# Designing a minibinder for a Sebaldella stress responsive alpha-beta barrel domain protein

This site on the stress responsive alpha-beta barrel domain protein from Sebaldella mixes hydrophobic side chains with glutamates and lysines on a largely helical surface. A binder has to cover the greasy patches while leaving the nearby charges either paired or in water.

Target sequence: MIVHIVFFKLKNYPVGIKELKENIAALKDKIKEIREFQVGEDFSREDRSYDLALYSAFDTKEDLESYAINKDHLEVINNYVKVYCDHTKVVDFEK

Starting binder, 63 residues: NEEEEEEEKMRDLIFALVQAIRWSKAGDDYEPSARRVARIIARRMRAMPGGRRALRATLRAMQ

All structures and outcomes here are computed predictions, not laboratory measurements. Each candidate makes replacements in the template, the best binder so far.

## 1. F15I

F15I ranks level with the template and is not kept. In the binder's first helix, F15 rests against target K71, whereas isoleucine finds no lasting partner. The phenylalanine contact therefore seems to contribute little.

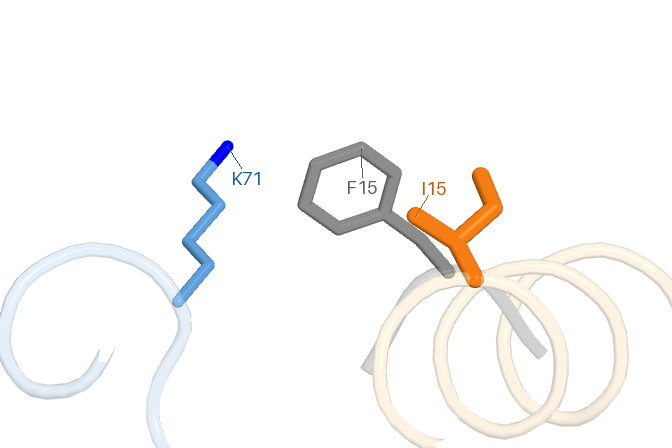
F15I beside target K71, with the old side chain gray, the new one orange and the target blue. The close-ups each come from a single predicted structure, whose polar contacts are dashed; the text follows the consensus of the predictions, so the two can differ.

## 2. A16L/I41V/R43E/R44L

A16L/I41V/R43E/R44L is a predicted loss. In the template, A16 grazes the target, while the second helix sets I41 against target I69, pairs R43 with target E65, and hydrogen-bonds R44 to target S66 and the E62 backbone. The candidate cannot be placed reliably, so its contacts are unknown. Removing both arginines and putting a negative charge near E65 are plausible causes.

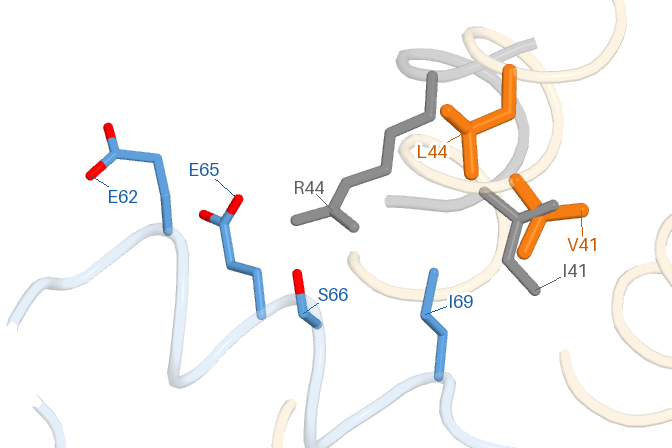
R44L and I41V with target E62, E65, S66 and I69.

## 3. F15Y/Y30N/P32Y/I40V

The predicted effect of F15Y/Y30N/P32Y/I40V is neutral, so the template stays. Binder Y15 and Q19 gain hydrogen bonds to target E75 and N78, respectively. Y32 meets target I77 and K82, and V40 keeps the isoleucine's partners. However, N30 gives up the tyrosine's hold on target V81, K82, C85 and H87, and binder E31 loses its backbone bond to target T88. Gains and losses may cancel.

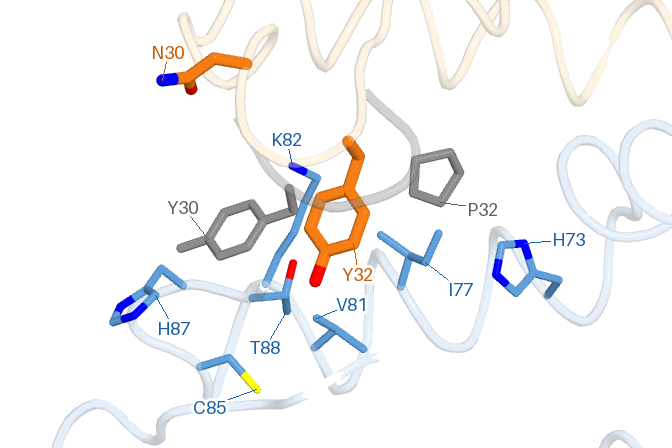
P32Y and Y30N with target H73, I77, V81, K82, C85 and H87.

## 4. D28L

D28L scores about even with the template and is set aside. This loop aspartate only brushes target K82. Leucine settles against that lysine, but binder Y30 loses contact with target C85, perhaps offsetting any benefit.

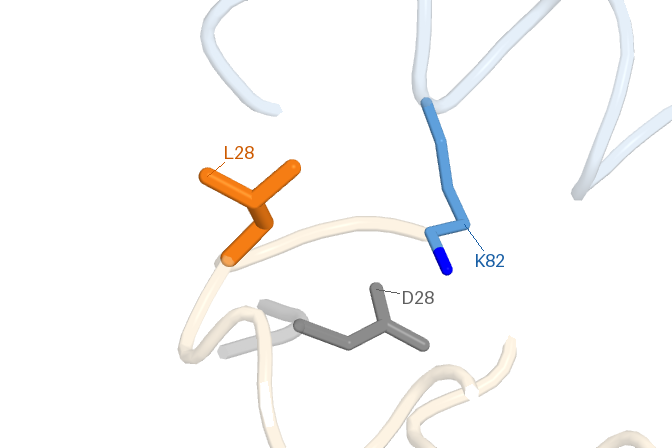
D28L near target K82, with the old binder overlaid on the new pose.

## 5. F15L/R43M

F15L/R43M leaves the ranking essentially unchanged and is not adopted. L15 loses contact with target K71, and uncharged M43 cannot keep the salt bridge to target E65. That bridge appears dispensable here, as surface charge pairs often are because water competes for both partners.

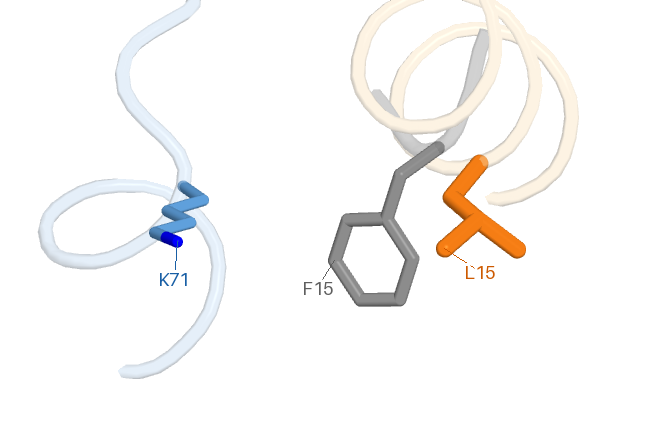
F15L beside target K71.

## 6. E31V/I41Y

By the model, E31V/I41Y is less likely to bind. Template E31 lies against target H4 and V90 and bonds through its backbone to target T88, while I41 touches target I69. No dependable arrangement emerges for the candidate. Tyrosine may crowd I69, but the two replacements cannot be judged separately.

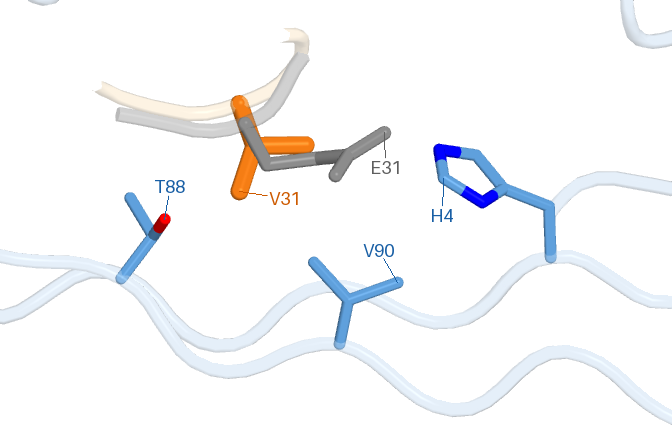
E31V with target H4, T88 and V90.

## 7. F15W

F15W ranks better and becomes the template. Where phenylalanine reaches only target K71, tryptophan spans K71, L74 and E75. Its larger ring probably covers the leucine together with the hydrocarbon stems of both charged residues. Elsewhere, binder Q19 gains a hydrogen bond to target N78, and E31 reaches target V6.

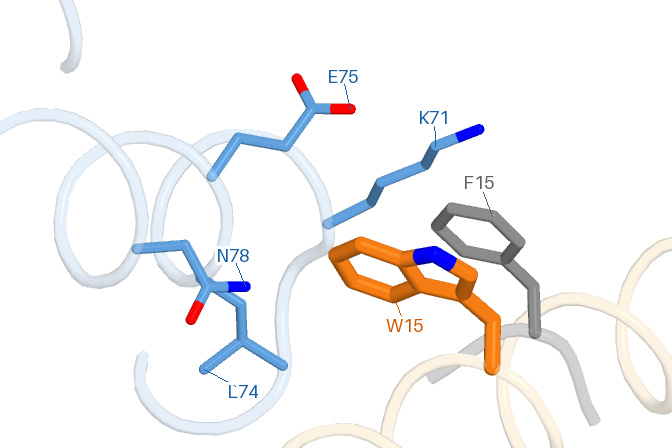
F15W with target K71, L74, E75 and N78.

## 8. W15F/D29N/E31V/P32Y

W15F/D29N/E31V/P32Y scores below the new template. Position 15 falls back to target K71 alone, and N29 has no stable partner. V31 exchanges target H4, V6, T88 and V90 for I77, while Y32 keeps target A68 but loses H73 and I77. Undoing the tryptophan probably contributes, though the other replacements may too.

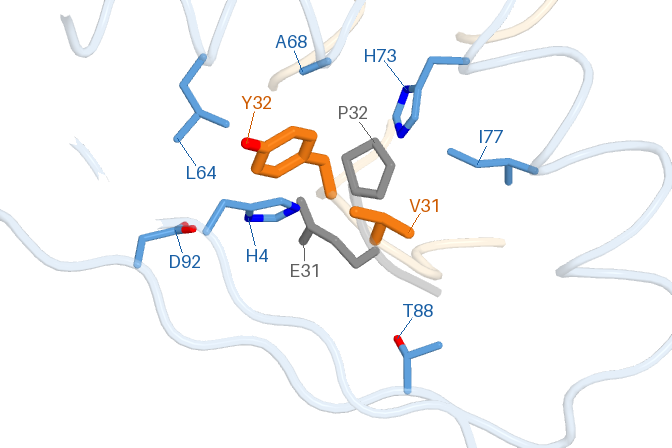
E31V and P32Y with target H4, A68, H73, I77 and T88.

## 9. I40Y

I40Y has a negative predicted effect. Tyrosine keeps this second-helix position's contacts with target E65 and I69 and adds A68, but binder Y30 separates from target C85 and H87. The bulky ring may shift the helix, so that a local gain disturbs the fit farther along.

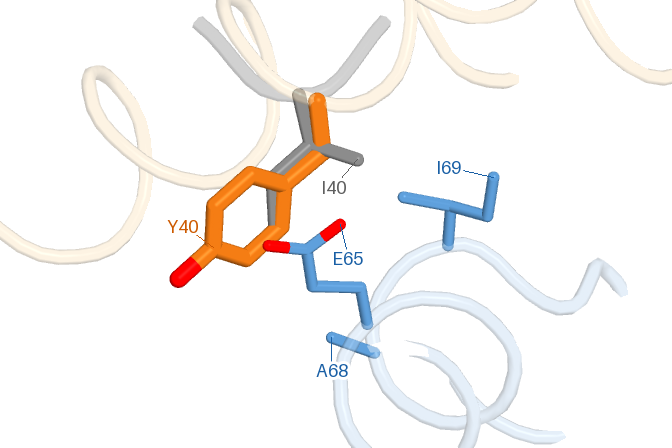
I40Y with target E65, A68 and I69.

## 10. P32V/A34G

P32V/A34G brings a large predicted gain and is carried forward. The contacts do not explain it: P32 touches target A68, H73 and I77, whereas V32 has no persistent partner, and position 34 has none before or after. Binder Y30 even loses its bond to the target C85 backbone. Removing proline and adding glycine both give the backbone more freedom, which might let the second helix seat differently.

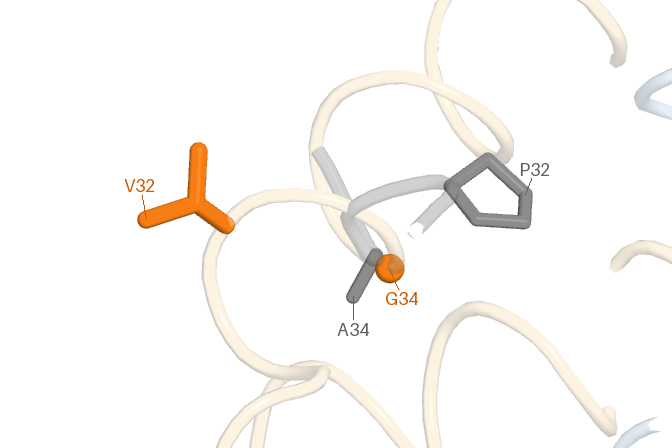
P32V and A34G, with the old binder overlaid on the new pose and no target residue near enough to draw.

## 11. E8R/Y30F/E31A/I41V

E8R/Y30F/E31A/I41V scores above the template and takes its place. F30 retains target V81 and K82 but not I77, suggesting that a ring without a hydroxyl suffices. V41 still meets target I69, and binder V37 picks up target L74. Positions 8 and 31 make no consistent contact in either design. No single replacement can claim the credit.

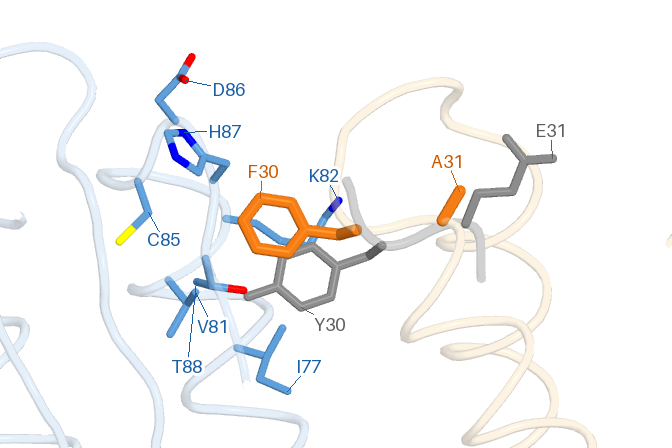
Y30F and E31A with target I77, V81, K82, H87 and T88.

## 12. R44Y

R44Y ranks far worse. Tyrosine preserves the hydrogen bond to target S66 and the contact with I69, but not the bond to the E62 backbone. Binder D29 also lets go of target H87 and T88, and V37 of target L74. Arginine's multiple hydrogen-bond donors and positive charge probably suit this acidic end of the site.

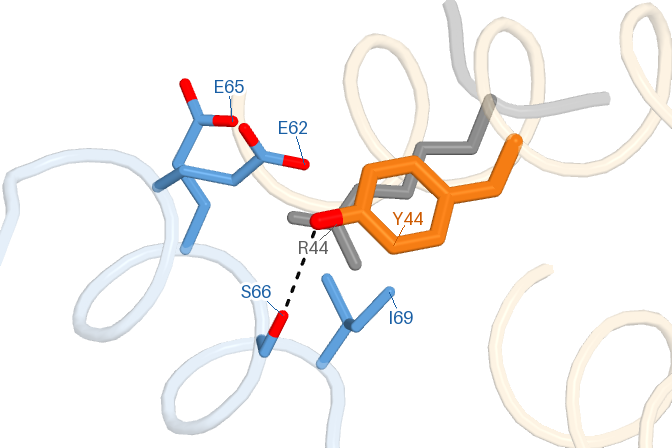
R44Y with target E62, E65, S66 and I69.

## 13. W15F

W15F alone gives a predicted loss. Phenylalanine still reaches target K71 and L74 but misses E75, and binder V37 comes away from L74. This mirrors candidate 7 and suggests that tryptophan's extra surface still matters in the altered template.

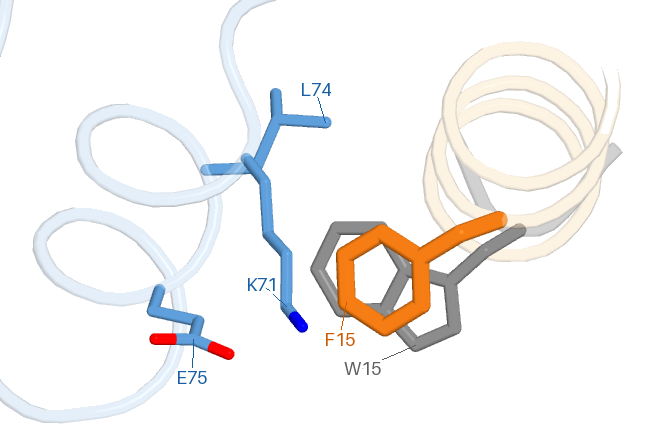
W15F with target K71, L74 and E75.

## 14. I40G

I40G is much less likely to bind, by the model. Isoleucine covers target E65 and I69, which glycine scarcely reaches. New salt bridges, from binder D12 to target K71 and binder R44 to target E65, do not compensate. Lost hydrophobic cover is a likely cause, and glycine may also loosen the helix.

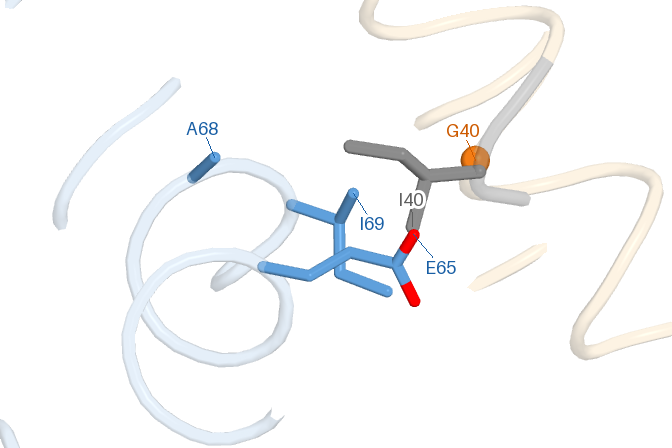
I40G with target E65, A68 and I69.

## 15. W15H

The predicted effect of W15H is strongly negative. The smaller, more polar ring holds none of target K71, L74 and E75, so aromatic character alone seems insufficient. Contacts also rearrange elsewhere: binder D29 releases target H87 and T88, which binder F30 and A31 take up.

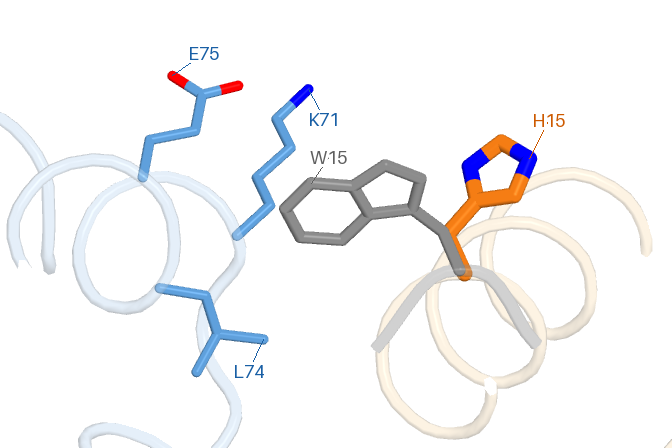
W15H with target K71, L74 and E75.

## 16. W15T/S24W

W15T/S24W ranks worse than the template. Threonine loses the tryptophan's contacts with target K71, L74 and E75, probably because it is too short. Position 24, also in the first helix, stays unengaged as either residue, so a tryptophan there does not restore the missing cover.

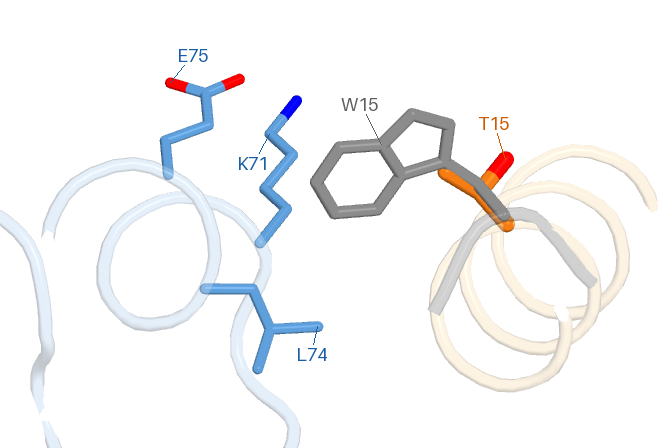
W15T with target K71, L74 and E75.

## 17. D29S/R36F

D29S/R36F comes out as a predicted loss. Loop residue D29 leans on target H87 and hydrogen-bonds to the T88 backbone, whereas serine merely skims T88. Position 36 is marginal to the interface either way. Losing the loop's hold on the target strand may be responsible, despite added contacts from binder F30, but neither replacement is tested alone.

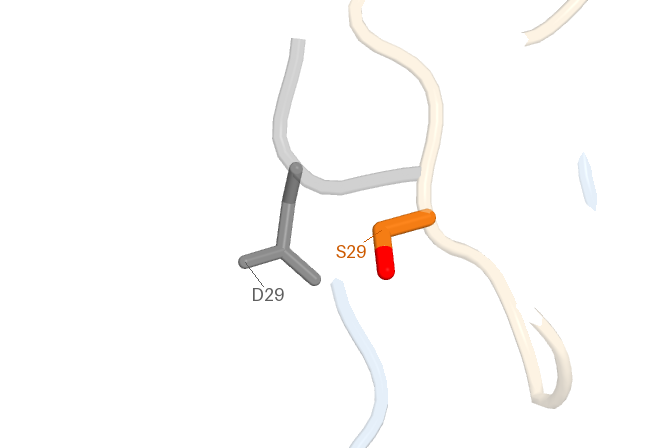
D29S, with the old binder overlaid on the new pose and no target residue near enough to draw.

## 18. F30L

F30L scores below the template. Leucine keeps target K82 but trades V81 for H87, while binder D29 loses target H87 and T88, and V37 loses target L74. The flat ring may cover V81 better and help position the adjoining loop.

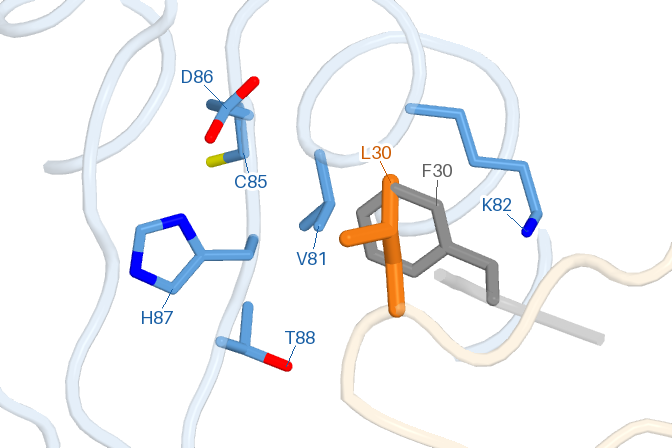
F30L with target V81, K82, H87 and T88.

## What the predictions favor

The best design is candidate 11, which carries E8R/F15W/Y30F/E31A/P32V/A34G/I41V. It ranks far better than the start, and its interface is confidently predicted.

Final sequence: NEEEEEERKMRDLIWALVQAIRWSKAGDDFAVSGRRVARIVARRMRAMPGGRRALRATLRAMQ

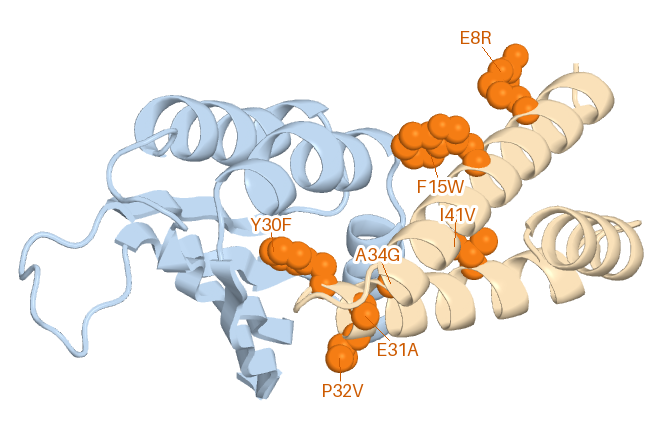
The final complex, with the target pale blue, the binder pale orange and side chains that differ from the start as orange spheres.

On the binder's first helix, the predictions favor tryptophan at 15, spread across target K71, L74 and E75. Q19 and W23 hydrogen-bond to target N78, and W23 also covers target L74 and I77, though neither position is varied. Around the loop, the favored design pairs D28 with target K82, bonds D29 to the target T88 backbone, and lays an aromatic ring at 30 over target V81 and K82.

Along the second helix, the predictions prefer V32 and G34 together, although neither steadily touches the target. Compact aliphatic side chains at 37, 40 and 41 cover target L74 and I69, and arginine at 44 bonds to target E62 and S66. The salt bridge from R43 looks less important. The choices to avoid, by the model, are smaller side chains in place of W15, leucine at 30, glycine or tyrosine at 40, and tyrosine at 44.